# Mutating an antibody against a V-type ATPase F subunit

The target is the vacuolar H+-transporting two-sector ATPase F subunit from Synergistaceae: MDIRNHKGIGALGDYESVLPFQAIGLDTVVVSSEDGDDEVLNAIRKFRTGNYAILFVTEAIYAKFRDVLDEVNDAEDLTVVPMPGIGGSMGLGMQSIRKCVERAVGMDIFAVQ

The starting antibody Fv, with heavy (HC) and light (LC) chains each numbered sequentially: VH: QVQLVQSGAEVKKPGSSVKVSCKASGYKISTGAMHWVRQAPGQGLEWIGYIFSAFDDTEYNQKFKDKATITADESTNTAYMELSSLRSEDTAVYYCARLRRHFAYWGQGTLVTVSS VL: DIQMTQSPSTLSASVGDRVTITCSASSSVSKVHWYQQKPGKAPKLLIYTTSNLQSGVPARFSGSGSGTEFTLTISSLQPDDFATYYCHQRHGGINTFGQGTKVEVK

Computed backbone of the complex, before any changes:
């Protein structure tokens, strides 16, 4: 999904947590906390160097890579937003995901319908 | 507490090279960008470039692409900047810096003097 | 690359004066950061993200602006404020400083 100066919105985390984001048109990369550090860092690099405005990251991945993700967030080119994973709590509904994205971009990008 | 300690002043002849070091403590340099900035005597700040070694990412001001080479050694937590083909115009104080949204840490500066 | 031009280059002022420094960008930027530098010292961050004061910076400093025009204001100049001030922006990984504004004793 590309809504600001043709920049996309991404999501990074475990399959079950990112699948609903993929369903609403976000670019997703599946990683787990058990993947090697290089695999997760390569995924972050893809979003950092790509044409993305926002990256949602599951809390488990965010916690493990906090220093790097905080630096990426502070560089002011990509906004990194932690999100809860589905596996440890009530899953995110489609409407909850839409609201989360709308809050992050500061507008209702889905209301055009 | 984050500290950036740079190598000492250098006096160099035109045509030679110099390598300035910046040792960080209080954080791992691989997790963030390390910037280099120069300031010629009586002049303003000029950004040279950065290295973000977790991503094998370097970026340079176009003016310095053929002048400066920025590297990092994660095992010693030290960043380096090498200047090649030195000219008198390269005489300046060179700073390393960690530039974050809410704070900035600067090294103490390294004076490089290029004279005959 | 985006160029940042500060005005004025030098400003003579007295303690108690209101001081305004401007920074003009060659194309639109989202935010600007302000640094203070005294002779022989590394720069010090004053204002981040256009208008936010860094911790420990006196409330007499403020920043504002958008697009291509940004300002740093010192509401009542103090003896400690005689220094050179730089604006700074980053965009697409490229960083640019303004050429500096020296605030000196009138």
């Amino acid at each position: 999904m590309d809504i600001r100066n043709h920049k996309g919105i991404g999501a990074l985390g475990d399959y079950e947590s990112v699948l609903p984001f993929q369903a609403i048109g976000l670019d997703t990369v599946v990683v787990s906390s058990e993947d090697g550090d290089d695999e997760v860092l390569n995924a972050i690099r893809k979003f950092r160097t790509g044409n993305y405005a926002i990256l949602f990251v599951t809390e488990a991945i965010y916690a493990k890579f906090r220093d790097v993700l905080d630096e990426v967030n502070d560089a002011e080119d990509l906004t990194v937003v932690p999100m809860p994973g589905i596996g440890g709590s009530m899953g995110l509904g489609m409407q909850s995901i839409r609201k989360c994205v709308e809050r992050a971009v500061g507008m209702d990008i889905f209301a055009v319908q | 507490q984050v500290q950036l300690v740079q190598s000492g002043a250098e006096v160099k002849k035109p045509g030679s090279s110099v390598k300035v070091s910046c040792k960080a403590s209080g954080y791992k340099i691989s997790t963030g960008a390390m910037h280099w900035v120069r300031q010629a005597p009586g002049q303003g700040l000029e950004w040279i470039g950065y290295i973000f070694s977790a991503f094998d990412d370097t970026e340079y001001n176009q003016k310095f692409k053929d002048k400066a080479t920025i590297t990092a050694d994660e095992s010693t937590n030290t960043a380096y900047m090498e200047l090649s083909s030195l000219r008198s115009e390269d005489t300046a104080v060179y700073y390393c810096a960690r530039l974050r949204r809410h704070f900035a840490y600067w090294g103490q500066g390294t004076l490089v003097t290029v004279s005959s | 690359d985006i160029q940042m031009t500060q005005s004025p280059s030098t400003l003579s002022a007295s303690v108690g004066d209101r001081v305004t420094i401007t920074c003009s960008a060659s194309s639109s930027v989202s935010k600007v950061h302000w640094y203070q530098q005294k002779p022989g010292k590394a720069p010090k961050l004053l204002i981040y993200t256009t208008s936010n004061l860094q911790s420990g910076v006196p409330a007499r400093f403020s920043g504002s602006g958008s697009g291509t025009e940004f300002t740093l204001t010192i509401s009542s100049l103090q003896p400690d404020d005689f220094a050179t001030y730089y604006c700074h922006q980053r965009h697409g990984g490229i960083n640019t400083f303004g050429q500096g504004t020296k605030v000196e004793v009138k």

All structures and effects on binding here come from computational predictions, not measurements.

## HC Leu99Phe/Arg100Lys

In CDR-H3, HC Leu99 grazes the target's Glu71, while HC Arg100 forms salt bridges with its Glu71 and Asp74. This candidate's predicted affinity is lower than that of the parent sequence, the best design so far, so it is dropped. The phenylalanine only brushes target Ala75, and the lysine bridges Asp74 alone. Arginine's broad charged head probably spans two acids better.

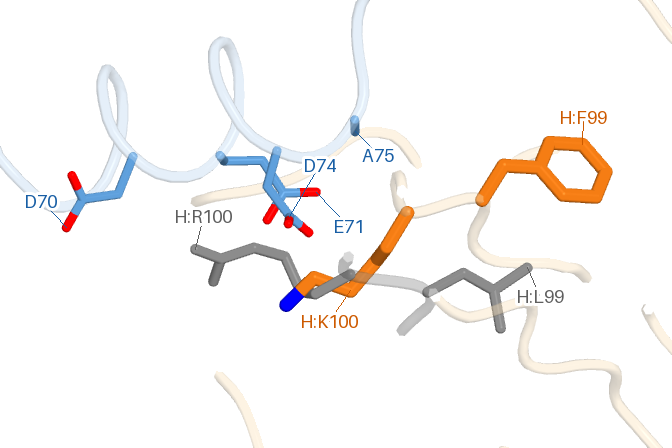
HC Leu99Phe/Arg100Lys (old side chains gray, new orange) beside target Asp70, Glu71, Asp74 and Ala75 (blue). Dashes in these pictures mark polar contacts in a single prediction; the discussion ignores those that don't recur across predictions.

## HC Thr31Met/Gly32Lys

In CDR-H1, HC Thr31 rests against target Asp67 and Val68, and HC Gly32 skims Glu71. The modelled interface is much less stable after these mutations, and the parent stays. No reliable binding arrangement emerges. A lysine may not fit where glycine sat, but neither mutation is tested alone.

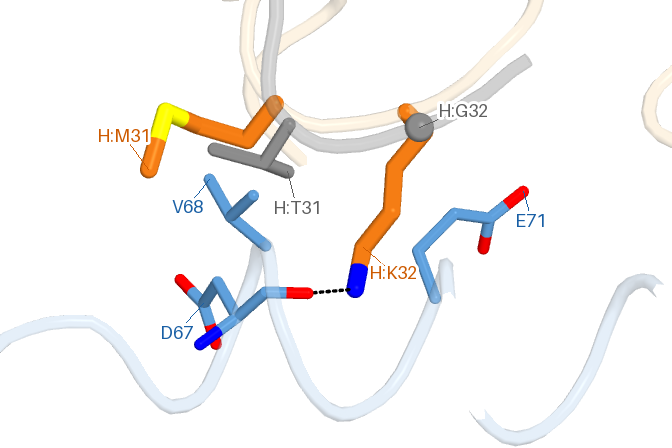
HC Thr31Met/Gly32Lys near target Asp67, Val68 and Glu71.

## HC Asp57Trp/LC Thr49Tyr

HC Asp57 in CDR-H2 pairs with target Arg48; LC Thr49 in CDR-L2 has no lasting contact. Carrying both mutations, the antibody is predicted to bind far worse, and they are discarded. Its placement becomes uncertain, perhaps because tryptophan cannot supply the salt bridge.

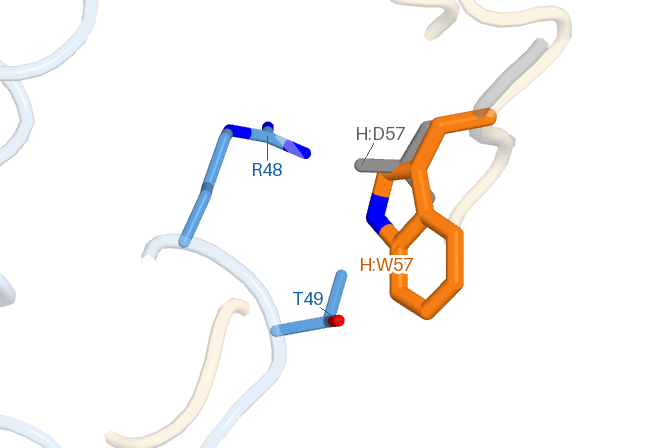
HC Asp57Trp overlaid on the parent's pose, with target Arg48 and Thr49.

## HC Leu99Arg/Arg101His

HC Leu99 lies just within reach of target Glu71, while HC Arg101 bridges to Asp74 and hydrogen-bonds to the Asn73 backbone. Predicted affinity is severely compromised, so the parent stands. With no trustworthy structure, the contacts cannot explain why.

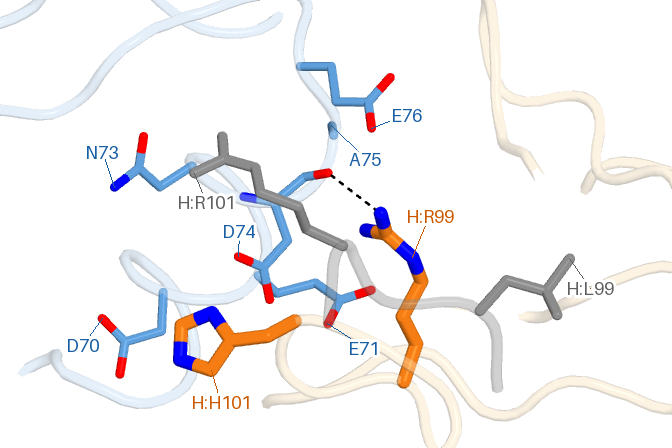
HC Leu99Arg/Arg101His near target Glu71, Asn73 and Asp74.

## HC Arg98Met/LC Gly93Asp

HC Arg98 forms a salt bridge with target Glu71, and the backbone of LC Gly93 in CDR-L3 hydrogen-bonds to Asp77. The expected effect is much weaker binding, and neither mutation is kept. The complex has no dependable pose. Removing a positive charge and adding a negative one probably suits this acidic patch poorly.

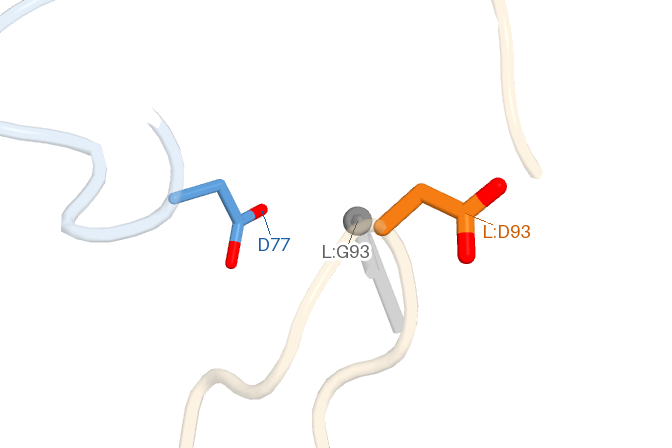
LC Gly93Asp overlaid on the parent's pose, with target Asp77.

## HC Ala54Val/LC Ser30Asn

HC Ala54 in CDR-H2 makes a backbone hydrogen bond to target Arg45; LC Ser30 in CDR-L1 has no regular partner. This candidate's computed affinity is higher, and it becomes the parent sequence. The valine trades that bond for contact with target Leu41 and Val68, while the asparagine remains unengaged. Covering those hydrophobic helix residues is the likelier source of the gain.

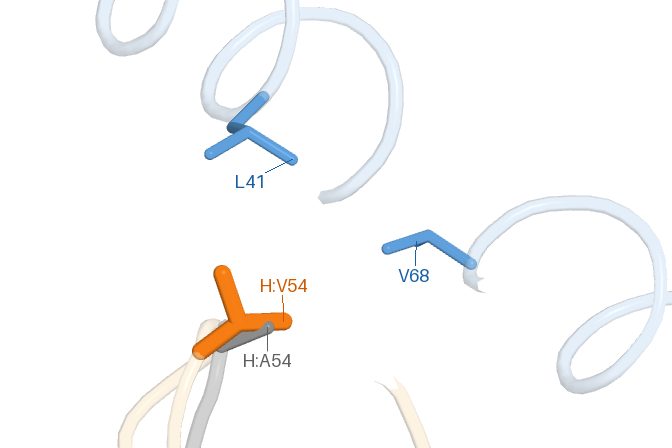
HC Ala54Val with target Leu41 and Val68.

## HC Phe52Val/LC Gly92Pro

HC Phe52 lies against target Arg48, Glu71 and Val72, and the LC Gly92 backbone bonds to Asp77. The predicted interface is far less stable, so both mutations are dropped. The antibody cannot be placed reliably. Valine may leave a gap where the ring sat, and proline has no backbone NH to donate.

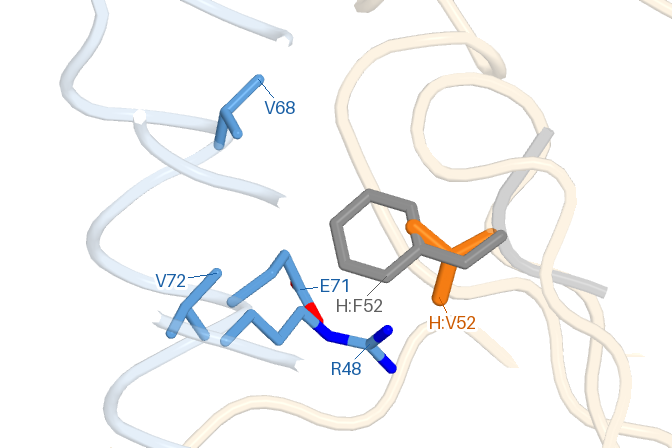
HC Phe52Val among target Arg48, Val68, Glu71 and Val72.

## HC Asp57Glu/LC Gly92Pro

HC Asp57 holds target Arg48, and LC Gly92 holds Asp77. With these mutations, the antibody is expected to bind worse than the parent, which stays. Glutamate preserves the salt bridge and proline touches Asp77, but the backbone bonds from LC positions 92 and 93 vanish, as does HC Tyr50's bond to Arg48. Those losses plausibly explain the decline.

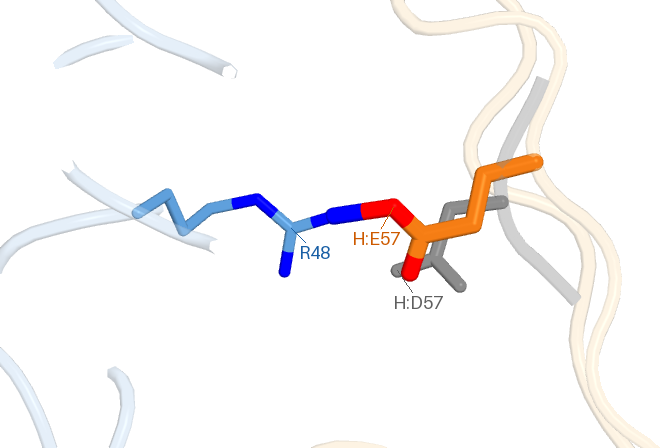
HC Asp57Glu beside target Arg48.

## HC Arg100Asn/LC Gly92Tyr

HC Arg100 touches target Asp70 and bridges Glu71 and Asp74, while LC Gly92 bonds to Asp77. Computed affinity is heavily compromised, and the candidate is set aside. The short, neutral asparagine hardly reaches the acids, and the tyrosine merely leans on Asp77. HC Arg101 gains a bridge to Asp70, apparently too little to compensate, especially as HC Phe52 loses target Arg48 and Val72.

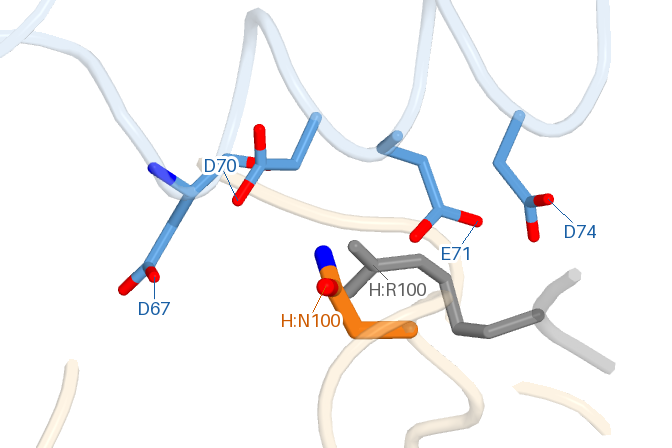
HC Arg100Asn facing target Asp67, Asp70, Glu71 and Asp74.

## HC Phe55Tyr/LC Gly93Asn

HC Phe55 nestles among target Leu41, Ile44, Arg45, Arg48, Val68 and Val72; LC Gly93 bonds to Asp77. Binding is predicted to get much weaker, so the parent remains. The asparagine keeps its backbone bond, though LC His33 loses target Glu76. The tyrosine hydrogen-bonds to the Leu41 backbone but leaves Ile44, Arg48 and Val72, suggesting that its hydroxyl unseats the ring from a largely greasy pocket.

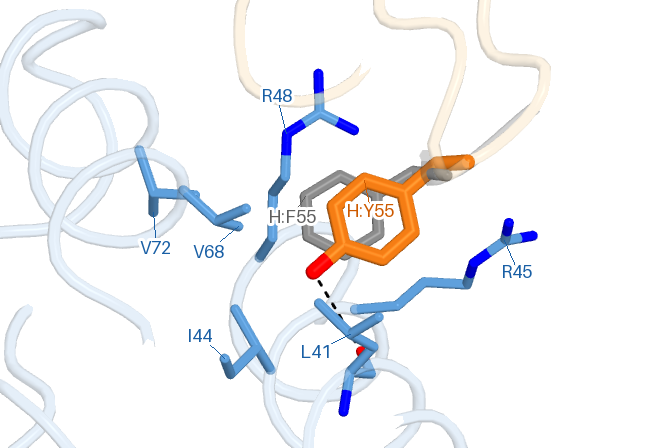
HC Phe55Tyr among target Leu41, Ile44, Arg45, Arg48, Val68 and Val72.

## HC Arg101Ser/LC Gly92Lys

HC Arg101 grips target Asp74 through a salt bridge and a backbone hydrogen bond, and LC Gly92 bonds to Asp77. Predicted affinity is higher, making this the new parent sequence. Serine hydrogen-bonds to Asp74 through both backbone and side chain, while the lysine only grazes Asp77. Although a few contacts lapse elsewhere, LC Arg90 gains a salt bridge to target Asp74 and LC Lys31 one to Glu76. The benefit may come from this reshuffling of partners.

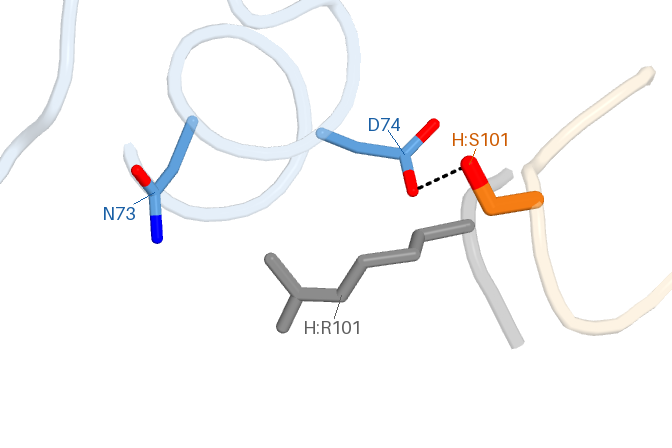
HC Arg101Ser beside target Asn73 and Asp74.

## HC Ala33Tyr/LC Lys31Tyr

HC Ala33 in CDR-H1 offers target Glu71 a backbone hydrogen bond, and LC Lys31 in CDR-L1 pairs with Glu76. The modelled interface is more stable, and both mutations carry forward. HC Tyr33 lies across Glu71 and Ala75 and hydrogen-bonds to Arg48 and Asp77, while LC Tyr31 hydrogen-bonds to Glu76. Linking the target's helices and loop plausibly outweighs the lost salt bridge and LC Lys92's new proximity to the like-charged target Lys7.

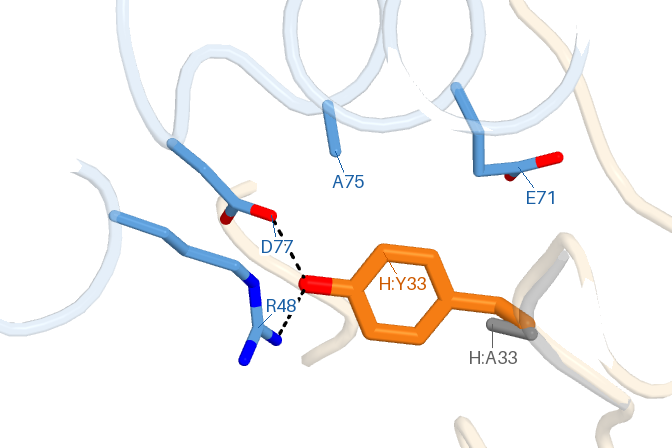
HC Ala33Tyr with target Arg48, Glu71, Ala75 and Asp77.

## HC Arg100Asn/LC Arg90Lys

Both arginines form salt bridges with target Asp74, and HC Arg100 also bridges Glu71. Carrying this pair, the antibody is predicted to bind worse, so the parent holds. The lysine keeps its bridge, but the asparagine scarcely meets either acid, and HC Tyr33 loses target Asp77. The missing heavy-chain charge is again the likely cost.

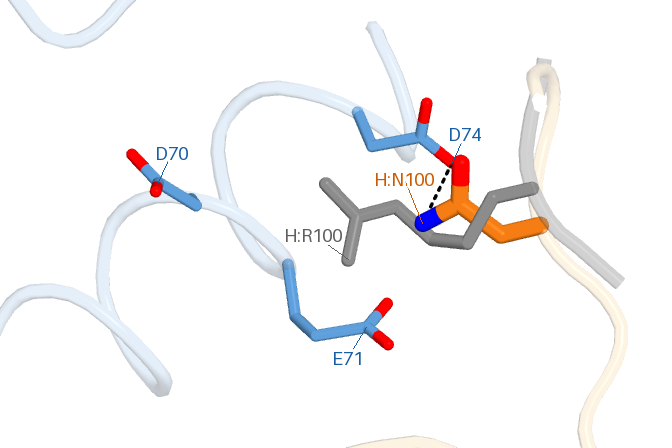
HC Arg100Asn near target Asp70, Glu71 and Asp74.

## HC Thr31Arg/LC Arg90Lys

HC Thr31 sits on target Asp67 and Val68, and LC Arg90 pairs with Asp74. Predicted affinity is essentially unaltered, and the parent is retained. The new arginine adds a salt bridge to Asp67, and the lysine keeps Asp74 while touching Ala75. However, HC Val54 loses target Leu41 and Val68, and HC Phe52 loses Arg48, so gains and losses may cancel.

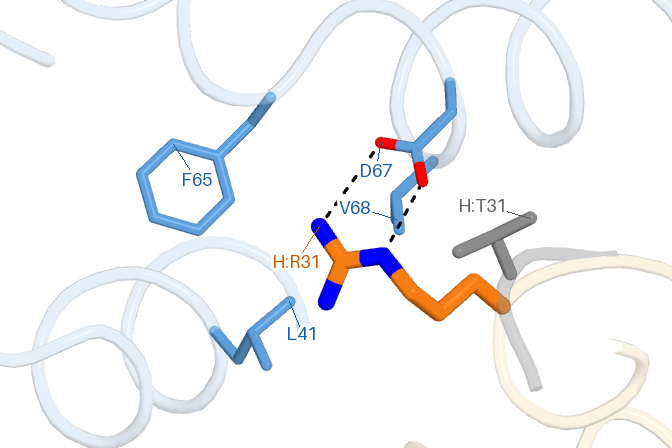
HC Thr31Arg with target Leu41, Phe65, Asp67 and Val68.

## LC Arg90Lys/His91Tyr

In CDR-L3, LC Arg90 bridges to target Asp74, and LC His91 hydrogen-bonds to Glu76. Binding is expected to get neither noticeably stronger nor weaker, and the parent stays. The lysine keeps the bridge and adds a bond to the Asp74 backbone, while the tyrosine rests against Glu76 without a hydrogen bond. It looks like an even trade.

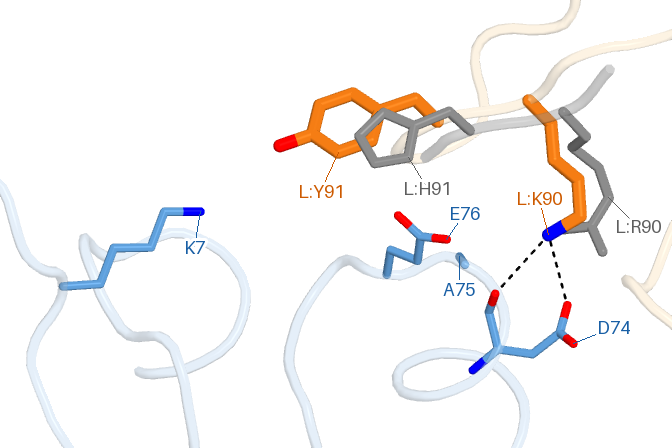
LC Arg90Lys/His91Tyr near target Lys7, Asp74, Ala75 and Glu76.

## HC Phe55Arg/Ser101Asp

HC Phe55 sits among target Ile44, Arg45, Arg48, Val68 and Val72, and HC Ser101 hydrogen-bonds to Asp74. This candidate's predicted affinity is far lower, so the parent is kept. The antibody shifts on the target, and the arginine leaves the ring's pocket to meet target Asp38, Leu41 and Asn42. The aspartate retains backbone bonding to Asp74 but brings two negative charges together. Lost hydrophobic packing and charge repulsion may both contribute.

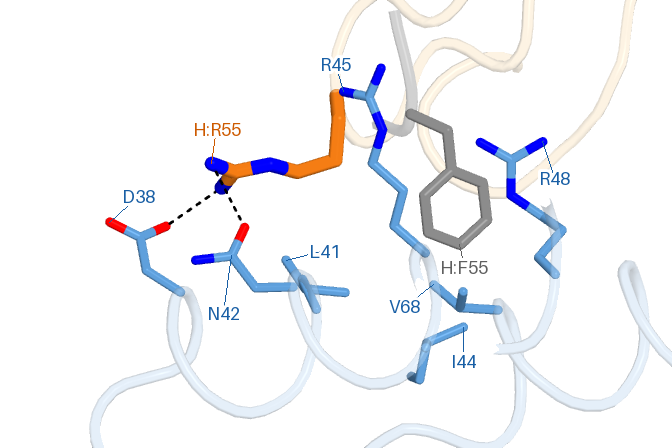
HC Phe55Arg with target Asp38, Leu41, Asn42, Ile44, Arg45, Arg48 and Val68.

## The final design and what the target wants

The best design combines HC Ala33Tyr/Ala54Val/Arg101Ser with LC Ser30Asn/Lys31Tyr/Gly92Lys. It is predicted to bind far better than the starting antibody, with a confidently modelled interface.

Its sequence: VH: QVQLVQSGAEVKKPGSSVKVSCKASGYKISTGYMHWVRQAPGQGLEWIGYIFSVFDDTEYNQKFKDKATITADESTNTAYMELSSLRSEDTAVYYCARLRSHFAYWGQGTLVTVSS VL: DIQMTQSPSTLSASVGDRVTITCSASSSVNYVHWYQQKPGKAPKLLIYTTSNLQSGVPARFSGSGSGTEFTLTISSLQPDDFATYYCHQRHKGINTFGQGTKVEVK

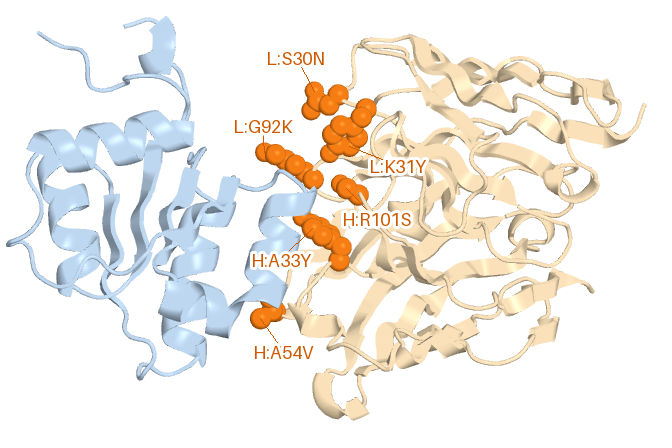
The final complex, with the target pale blue, the antibody pale orange and mutated side chains as orange spheres.

On the target's helical patch of Leu41, Ile44, Val68 and Val72, the predictions favor hydrophobic cover: phenylalanines at HC 52 and 55, and valine at HC 54. At its edge, HC Asp57 pairs with target Arg48, and HC Tyr33 reaches from that arginine to Asp77.

Along the target's acidic stretch from Glu71 to Asp77, they favor positive charges and hydrogen-bond donors: arginines at HC 98 and 100, arginine or lysine at LC 90, and the polar side chains of HC Ser101, LC Tyr31 and LC His91. Extra salt bridges do not guarantee a gain, particularly when packing is lost.

Because mutations come in pairs, individual blame remains an inference. Still, the predictions argue against shrinking HC Phe52, making HC Phe55 polar, replacing HC Arg100, putting proline at LC 92, or adding acids opposite the target's own.